The target was a STAS domain-containing protein from Streptomyces.

Target sequence: MRRQPPQGPQLAEPSDSRLVIDVKRTPDGSTALLLTGEFDVHTVNSLSDTIVTLIESDTRCLRLDLSGVTWCDNGSLYTLLGLKEAVGAADGYLALSWTGWPVAQAIARNRLWQLLRR

Starting minibinder sequence: MSRFFELLMKDEKLYQEVLEPFRAEFLRRFGKAAEEALKEFSVEEVAVSLWSDSPHAKEVRAFIKSKMSDEDYDKFFYLVGKIVKMYLDIKKR

Here is the predicted structure of the unmutated complex.
């Protein structure tokens, strides 16, 4: 069973366990990043590091599955937009294959529709 | 400590070529708030605050947040991608 955020006075648990990134090769040759947990300005650095590592290893086609994300703040979406632009400048692409409800709500709230473009 | 910043700190040229454009972009996008932040913190501390959850990074972010709107503070995190882009451009060269 995946560890869930504690309720009540245990809110200070280590933040690096709040977002899990699973990296998988898809049949079309792209790389899928499956995110589970909380996606916010405190956890997004794990995604940034993962993407840099993959680009340095000559991976250029990245698909992000955010359906496992349970919470999404506004700042992390701006990081994601910046990362999408950075991967594009490196002659790759970073696309959202699935957003899930928390991410979709945050995209709409911030009018960040460019995150949904290929 | 982020692996990305560990690699960046090993190469003075990469460090300067990433952080100089980052400083310029921070000032361009956030004006007076960025000027105030750079009077209190180095450009390195500001850049690290985008990645780190250390107590010092939280102090830096709290100061920056206090100098701008909530919307601008959210947009501050866009600069993570600028740093990544600048790094990848240099490594590509």
């Amino acid at each position: 069973m995946r560890r869930q955020p504690p309720q009540g006075p245990q809110l200070a648990e280590p933040s690096d366990s709040r977002l899990v990134i699973d990296v998988k090769r898809t049949p079309d040759g792209s790389t899928a990043l499956l995110l589970t947990g909380e996606f916010d300005v405190h956890t997004v650095n794990s995604l940034s590091d993962t993407i840099v590592t993959l680009i340095e290893s000559d991976t250029r086609c990245l698909r992000l599955d955010l359906s496992g994300v349970t919470w999404c703040d506004n700042g992390s979406l701006y990081t994601l937009l910046g990362l999408k632009e950075a991967v594009g400048a490196a002659d790759g692409y970073l696309a959202l294959s699935w957003t899930g409800w928390p991410v979709a709500q945050a995209i709409a709230r911030n009018r960040l529709w460019q995150l949904l473009r290929r | 400590m982020s692996r990305f910043f560990e690699l960046l700190m090993k190469d003075e040229k990469l460090y300067q070529e990433v952080l100089e454009p980052f400083r310029a972009e921070f000032l361009r996008r956030f004006g007076k708030a960025a000027e105030e932040a750079l009077k209190e913190f180095s450009v390195e501390e500001v850049a690290v605050s985008l990645w780190s959850d250390s107590p010092h990074a939280k102090e830096v972010r709290a100061f920056i947040k206090s100098k701008m709107s909530d919307e601008d503070y959210d947009k501050f995190f866009y600069l993570v991608g600028k740093i990544v882009k600048m790094y990848l451009d240099i490594k590509k060269r």

Every structure and binding outcome here was computed, and none came from measurement.

The first mutant had leucine in place of Tyr78, on the binder's sixth helix. Put simply, the swap loosened predicted binding relative to its parent, the starting design. The tyrosine had lain against the target's own Tyr78, Leu81, Gly82 and Glu85, hydrogen-bonding to the glutamate. Leucine, shorter and without a hydroxyl, reached only target Tyr78 and Leu81.

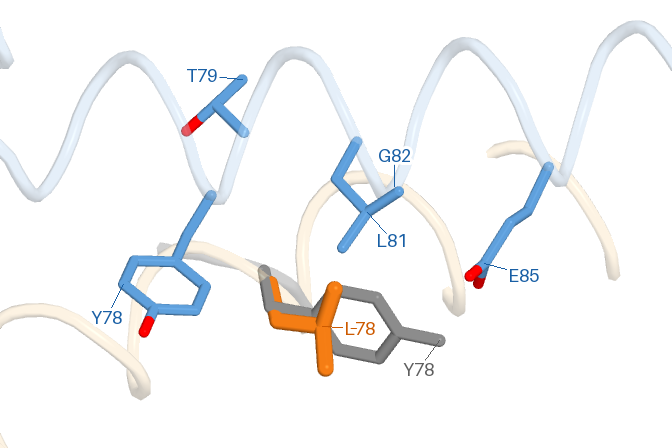
Leucine (orange) in place of binder Tyr78 (gray), with target Tyr78, Leu81, Gly82 and Glu85 in blue. In every panel, a dashed line is a polar contact in that particular model; only those that persist from model to model count as bonds in the text.

Had alanine been adopted in place of binder Tyr78, the target would have been held more weakly, by prediction. Only the contact with target Tyr78 survived, and the binder shifted position. A methyl group was probably too small to cover the surface beneath the ring.

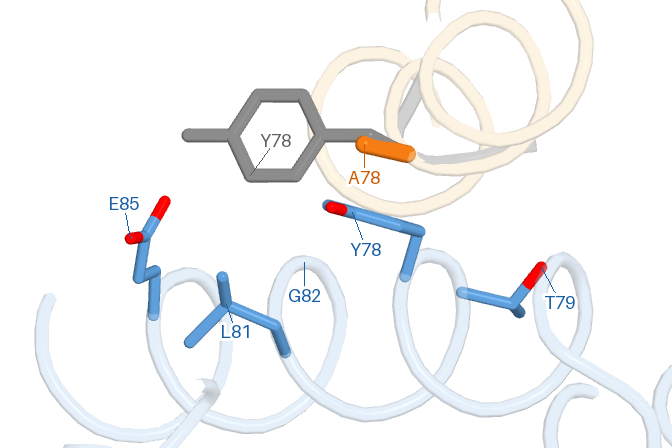
Alanine in place of binder Tyr78, facing target Tyr78, Leu81, Gly82 and Glu85.

With arginine in place of Asp53, in a binder loop, the modelled mutant seemed to bind more strongly than the parent, and succeeded it. The contacts did not explain why. Arginine still leaned on target His42 but gave up the hydrogen bond to it and approached the positive target Arg18, while binder Trp51 lost contact with target Ser48 and Asp49. Removing a negative charge near target Asp16 may have helped.

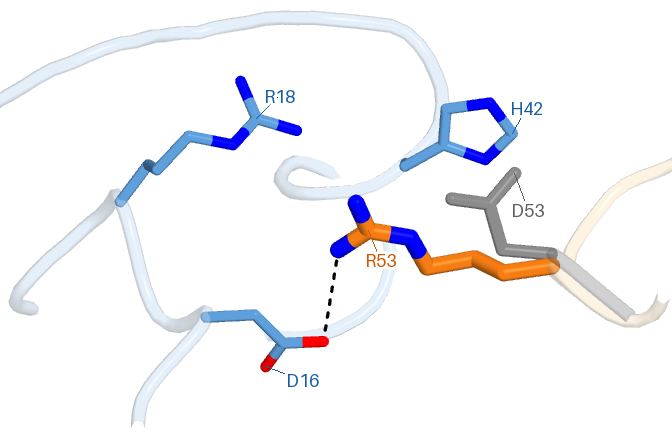
Arginine in place of binder Asp53 near target Asp16, Arg18 and His42, with the old binder overlaid on the new pose.

The mutant with tyrosine in place of Val84, on the binder's sixth helix, was dropped: predicted binding was far worse. Valine had nestled among target Val52, Leu83 and Ala86. Tyrosine left Ala86, reached target Ser48 and hydrogen-bonded to target Asp49, which apparently could not make up for a bulky ring in a small nonpolar site.

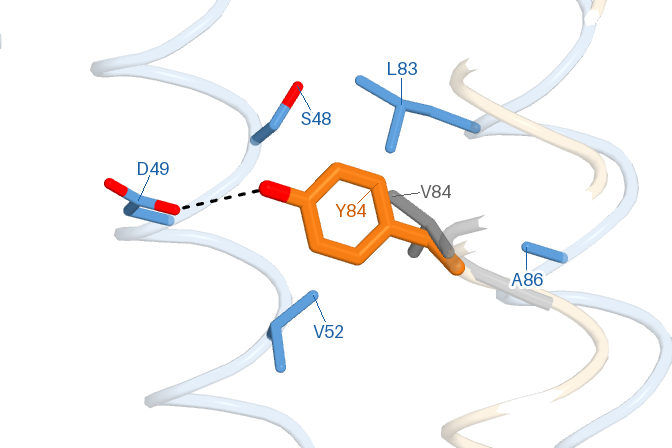
Tyrosine in place of binder Val84, among target Ser48, Asp49, Val52, Leu83 and Ala86.

In short, valine in place of binder Tyr78, together with serine in place of Val84, made predicted binding much looser. The mutant could not be docked reliably. Losing both the ring's broad contact and the valine's nonpolar fit was a plausible cause, though their shares could not be separated.

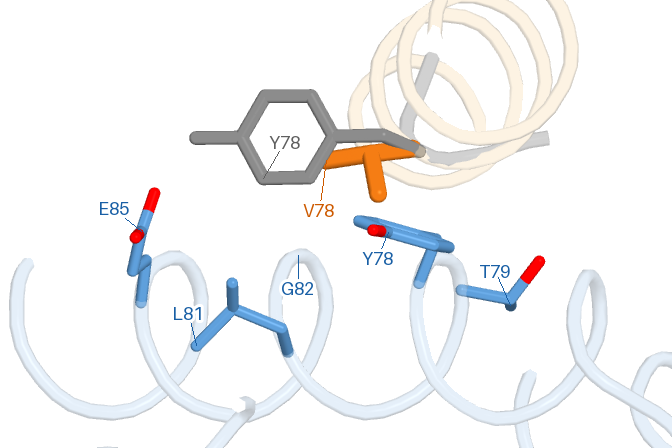
Valine in place of binder Tyr78, overlaid on the parent's pose beside target Tyr78, Leu81 and Glu85.

Had the binder taken tryptophan in place of Lys10 and methionine in place of Phe77, its expected hold would have been far weaker. On the first helix, lysine had grazed target Arg2, whereas tryptophan rested on target Pro5. On the sixth, methionine kept the phenylalanine's contacts with target Val41 and Gly75 and the backbone hydrogen bond to target Thr79. The contacts thus left the loss unexplained, and either swap could have caused it.

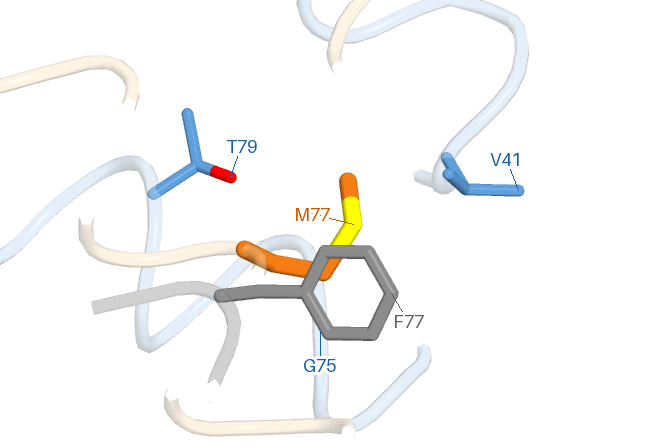
Methionine in place of binder Phe77, with target Val41, Gly75 and Thr79.

The mutant with glutamate in place of Asp74, on the binder's sixth helix, appeared in the prediction to bind less strongly than the parent. Both acids hydrogen-bonded to target Asn74 and lay against it and target Tyr78. The extra methylene may have fitted awkwardly, but the contacts showed no difference.

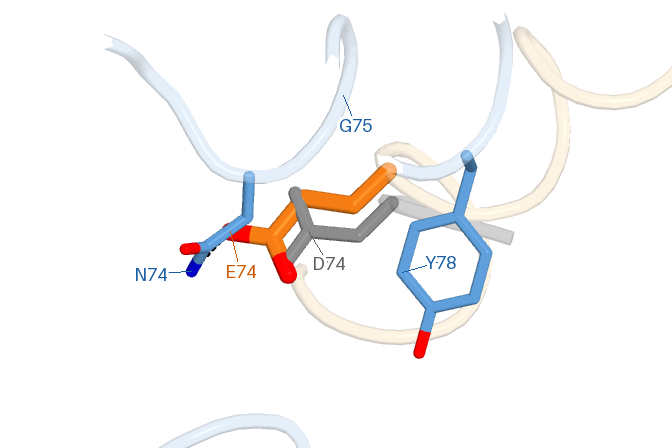
Glutamate in place of binder Asp74, with target Asn74, Gly75 and Tyr78.

The binder with glutamate in place of Arg53 and arginine in place of Leu88 was set aside, its computed binding far worse. Glutamate restored the hydrogen bond to target His42, and binder Trp51 regained its lost contacts. Arg88, on the sixth helix, still touched target Ile55 but brought positive charge near target Arg60. Binder Val84 and Tyr87 also parted from target Leu83 and Val52, respectively. Repulsion, poorer packing and the return of an acid to position 53 could each have contributed.

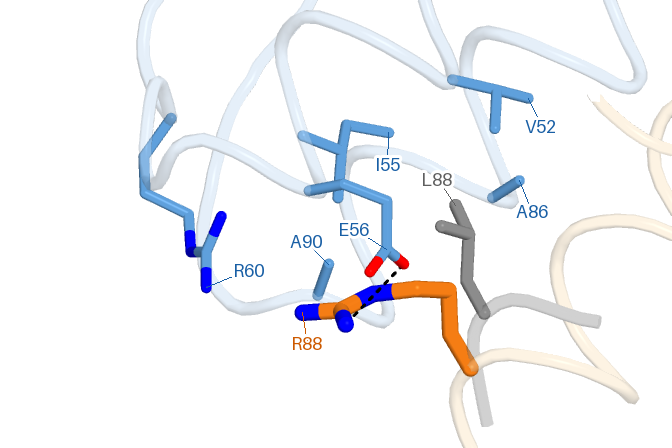
Arginine in place of binder Leu88, with target Val52, Ile55, Glu56 and Arg60.

Put simply, isoleucine in place of binder Tyr78 made the modelled binder stick far less tightly, and no dependable arrangement of the complex emerged. As with leucine and alanine, the likely trouble was that an aliphatic side chain supplied neither the ring's reach nor a hydroxyl for target Glu85.

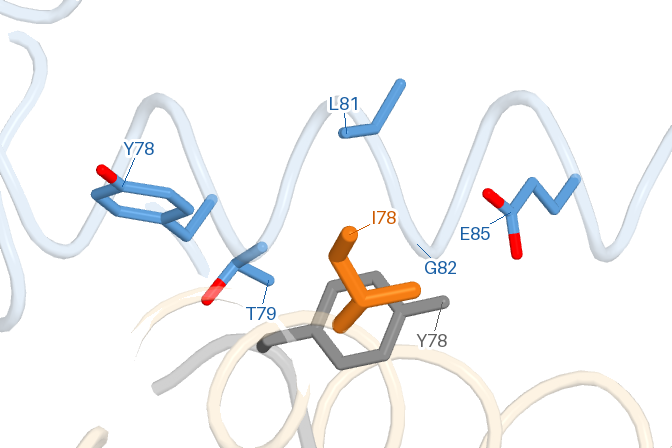
Isoleucine in place of binder Tyr78, with target Tyr78, Leu81, Gly82 and Glu85.

Had glutamate been adopted in place of both binder Lys10 and Asp74, the predicted grip would have been much weaker. The binder's placement was too uncertain to read contacts from. Glu74 alone had cost less, so reversing the charge at position 10 probably added to the damage, although the lysine had only brushed target Arg2.

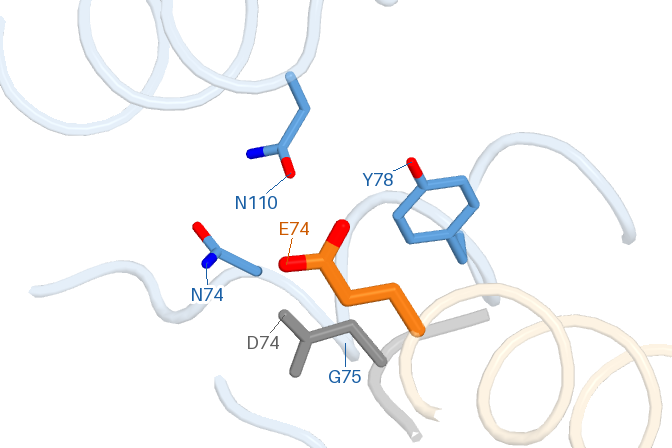
Glutamate in place of binder Asp74, overlaid on the parent's pose near target Asn74, Gly75, Tyr78 and Asn110.

With glutamate in place of Leu88, the modelled binder seemed to bind far less strongly than the parent and found no convincing position. Leucine had rested on target Ile55. Since arginine here had also belonged to a much weaker mutant, this spot probably preferred a nonpolar side chain to either charge.

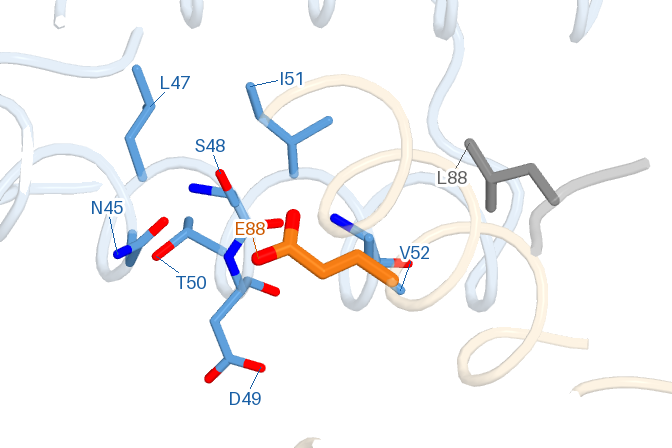
Glutamate in place of binder Leu88, overlaid on the parent's pose, with target Asn45, Ser48, Asp49 and Val52.

The mutant with arginine in place of both binder Leu7 and Lys92 was a keeper: predicted binding was far better, and it became the parent. On the first helix, leucine had made no lasting contact, whereas Arg7 formed a salt bridge with target Glu56. On the sixth, Arg92 kept the lysine's salt bridge to target Asp91 and added contact with target Ala90, despite nearing target Arg60. The new bridge was an attractive explanation, but this pairing isolated neither swap.

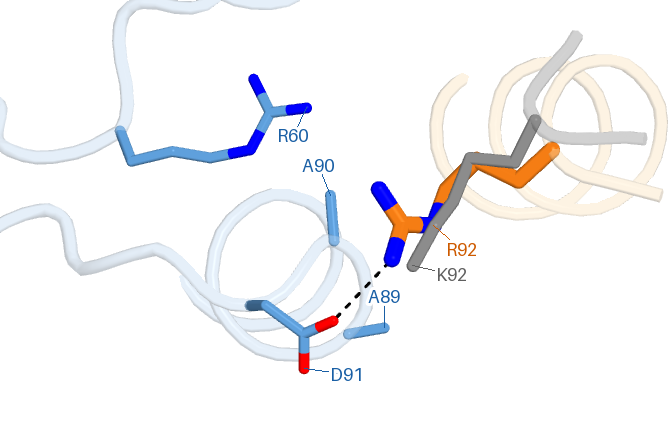
Arginine in place of binder Lys92, with target Arg60, Ala89, Ala90 and Asp91.

Simply stated, asparagine in place of Phe4, on the binder's first helix, loosened computed binding. In this parent, phenylalanine covered target Asp49 and Val52, with a backbone hydrogen bond to Asp49. Asparagine kept Val52 and hydrogen-bonded to target Ser48 but lost Asp49, suggesting that a small polar group was a poor trade for the ring.

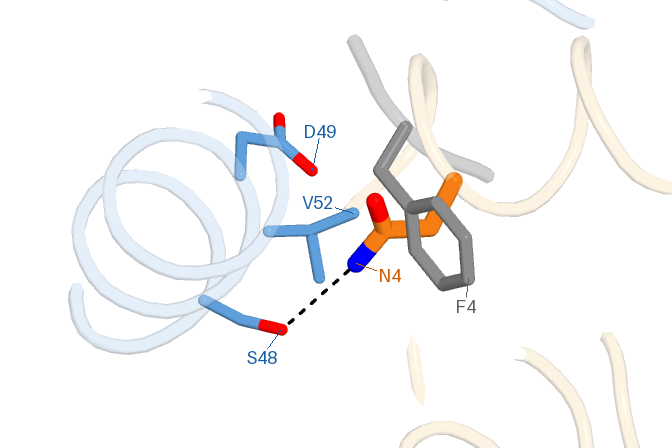
Asparagine in place of binder Phe4, with target Ser48, Asp49 and Val52.

Had the binder taken lysine in place of Arg3 and isoleucine in place of Val84, its predicted hold would have weakened. Lys3 made a backbone hydrogen bond to target Asp49, which the arginine had only skimmed. Ile84 retained target Val52 but lost Leu83 and Ala86. That echoed the poor fit of the larger tyrosine, although Lys3 could not be excluded as a cause.

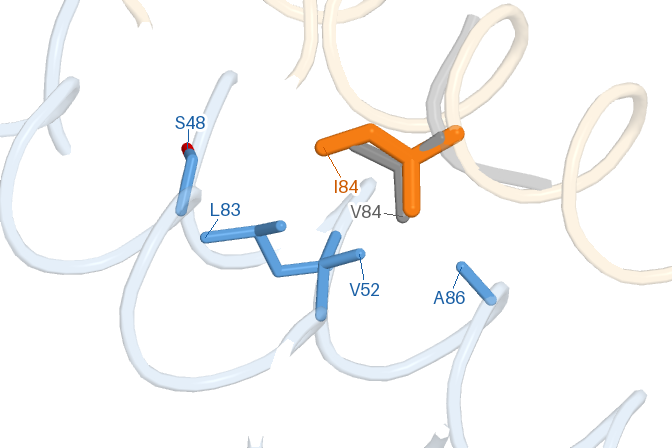
Isoleucine in place of binder Val84, with target Ser48, Val52, Leu83 and Ala86.

The mutant with histidine in place of binder Arg7 seemed, as modelled, to bind less strongly than the parent. Histidine, shorter and mostly uncharged, lost the salt bridge to target Glu56 and, like the original leucine, found no stable partner. This single swap supported a contribution from Arg7 itself.

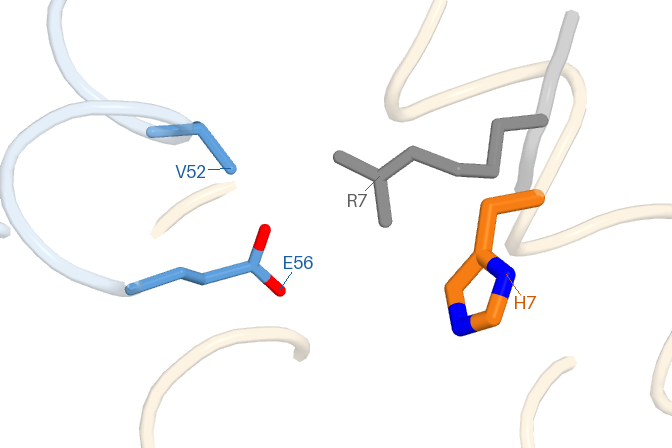
Histidine in place of binder Arg7, with target Val52 and Glu56.

The mutant with methionine in place of Gly81, on the binder's sixth helix, was discarded, with far worse predicted binding and no trustworthy docking. Glycine had sat just within reach of target Thr79, Gly82, Leu83 and Ala86. Its lack of a side chain probably let the helices approach closely, leaving no room for methionine.

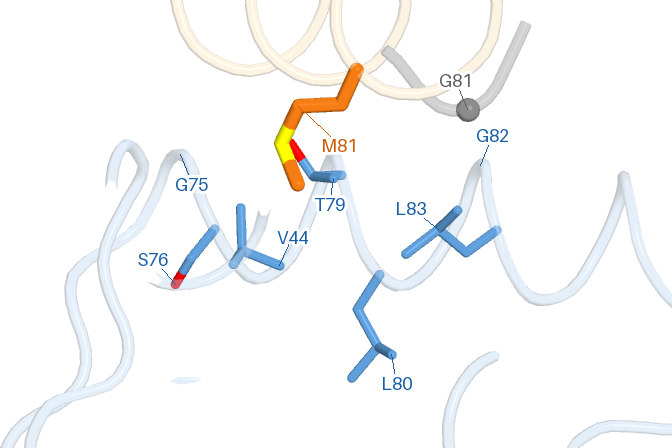
Methionine in place of binder Gly81, overlaid on the parent's pose near target Thr79, Gly82 and Leu83.

In short, serine in place of binder Asp74 and glutamine in place of Arg92 left predicted binding about as tight as before, and the parent stayed. Serine still touched target Asn74 and Tyr78 but lost the hydrogen bond to Asn74. Glutamine gave up the bridge to target Asp91 and most contact with Ala90, while removing a like charge near target Arg60. Either those polar links mattered little or the effects cancelled.

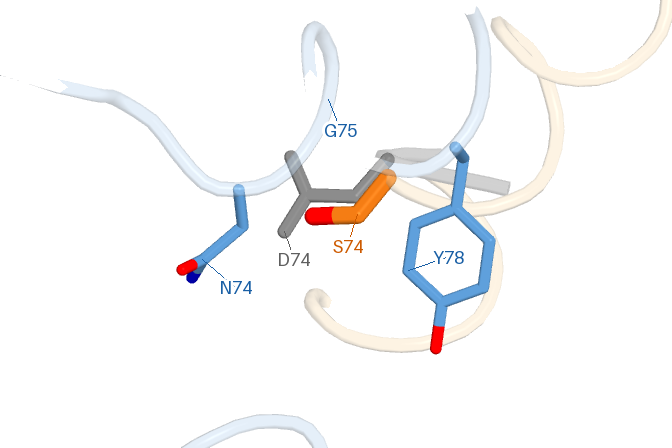
Serine in place of binder Asp74, with target Asn74, Gly75 and Tyr78.

With lysine in place of Val80, on the binder's sixth helix, the target was expected to be held more tightly, and the swap was carried forward. Lysine preserved the contact with target Thr79 and added hydrogen bonds to target Asn45 and the backbone of Val41. Its long stem apparently did the valine's job while delivering an amine to more distant partners. Elsewhere, binder Ser2 met target Asn45, and binder Tyr87 left target Val52.

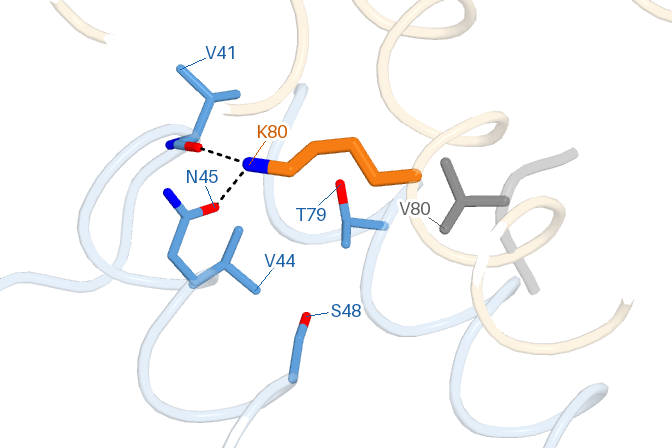
Lysine in place of binder Val80, with target Val41, Asn45 and Thr79.

The mutant with valine in place of binder Lys10 appeared, by prediction, to bind about as strongly as the parent, which was retained. Neither residue engaged the target consistently, suggesting that this first-helix position lay outside the working interface.

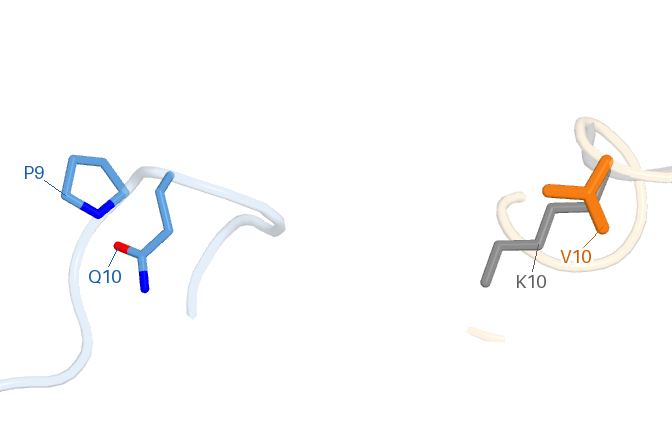
Valine in place of binder Lys10, with target Pro9 and Gln10.

The best design overall carried arginine in place of Leu7, Asp53 and Lys92, and lysine in place of Val80. It was predicted to bind far better than the starting design, with a confidently modelled interface.

Its sequence: MSRFFERLMKDEKLYQEVLEPFRAEFLRRFGKAAEEALKEFSVEEVAVSLWSRSPHAKEVRAFIKSKMSDEDYDKFFYLKGKIVKMYLDIKRR

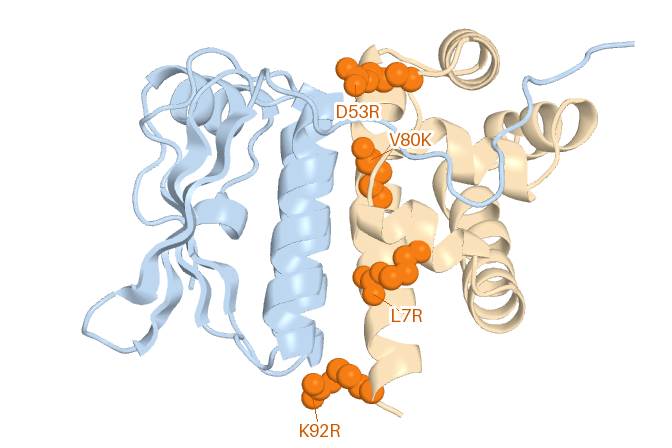
The whole final complex, with the target pale blue, the binder pale orange and the side chains that differ from the start as orange spheres.

The predictions favored a closely fitted sixth helix on the binder: tyrosine at 78 for target Leu81, Gly82 and Glu85, glycine at 81, a compact valine at 84 among target Val52, Leu83 and Ala86, and a nonpolar leucine at 88 against target Ile55. On the first helix, they preferred an aromatic ring at 4 over target Asp49 and Val52. Binder Phe77 was changed only alongside another swap, and Trp51 and Tyr87 never, so their contacts looked worth preserving but their needs remained open.

Around that core, the predictions favored long, positive binder side chains with partners in reach: Arg7 for target Glu56, Lys80 for target Val41 and Asn45, and Arg53, which lay on target His42 and in the final complex formed a salt bridge with target Asp16. The case for binder Arg92 was less clear. They disfavored aliphatic replacements at binder position 78, added bulk at 81 or 84, charge at 88, a small polar residue at 4, and lengthening Asp74 to glutamate.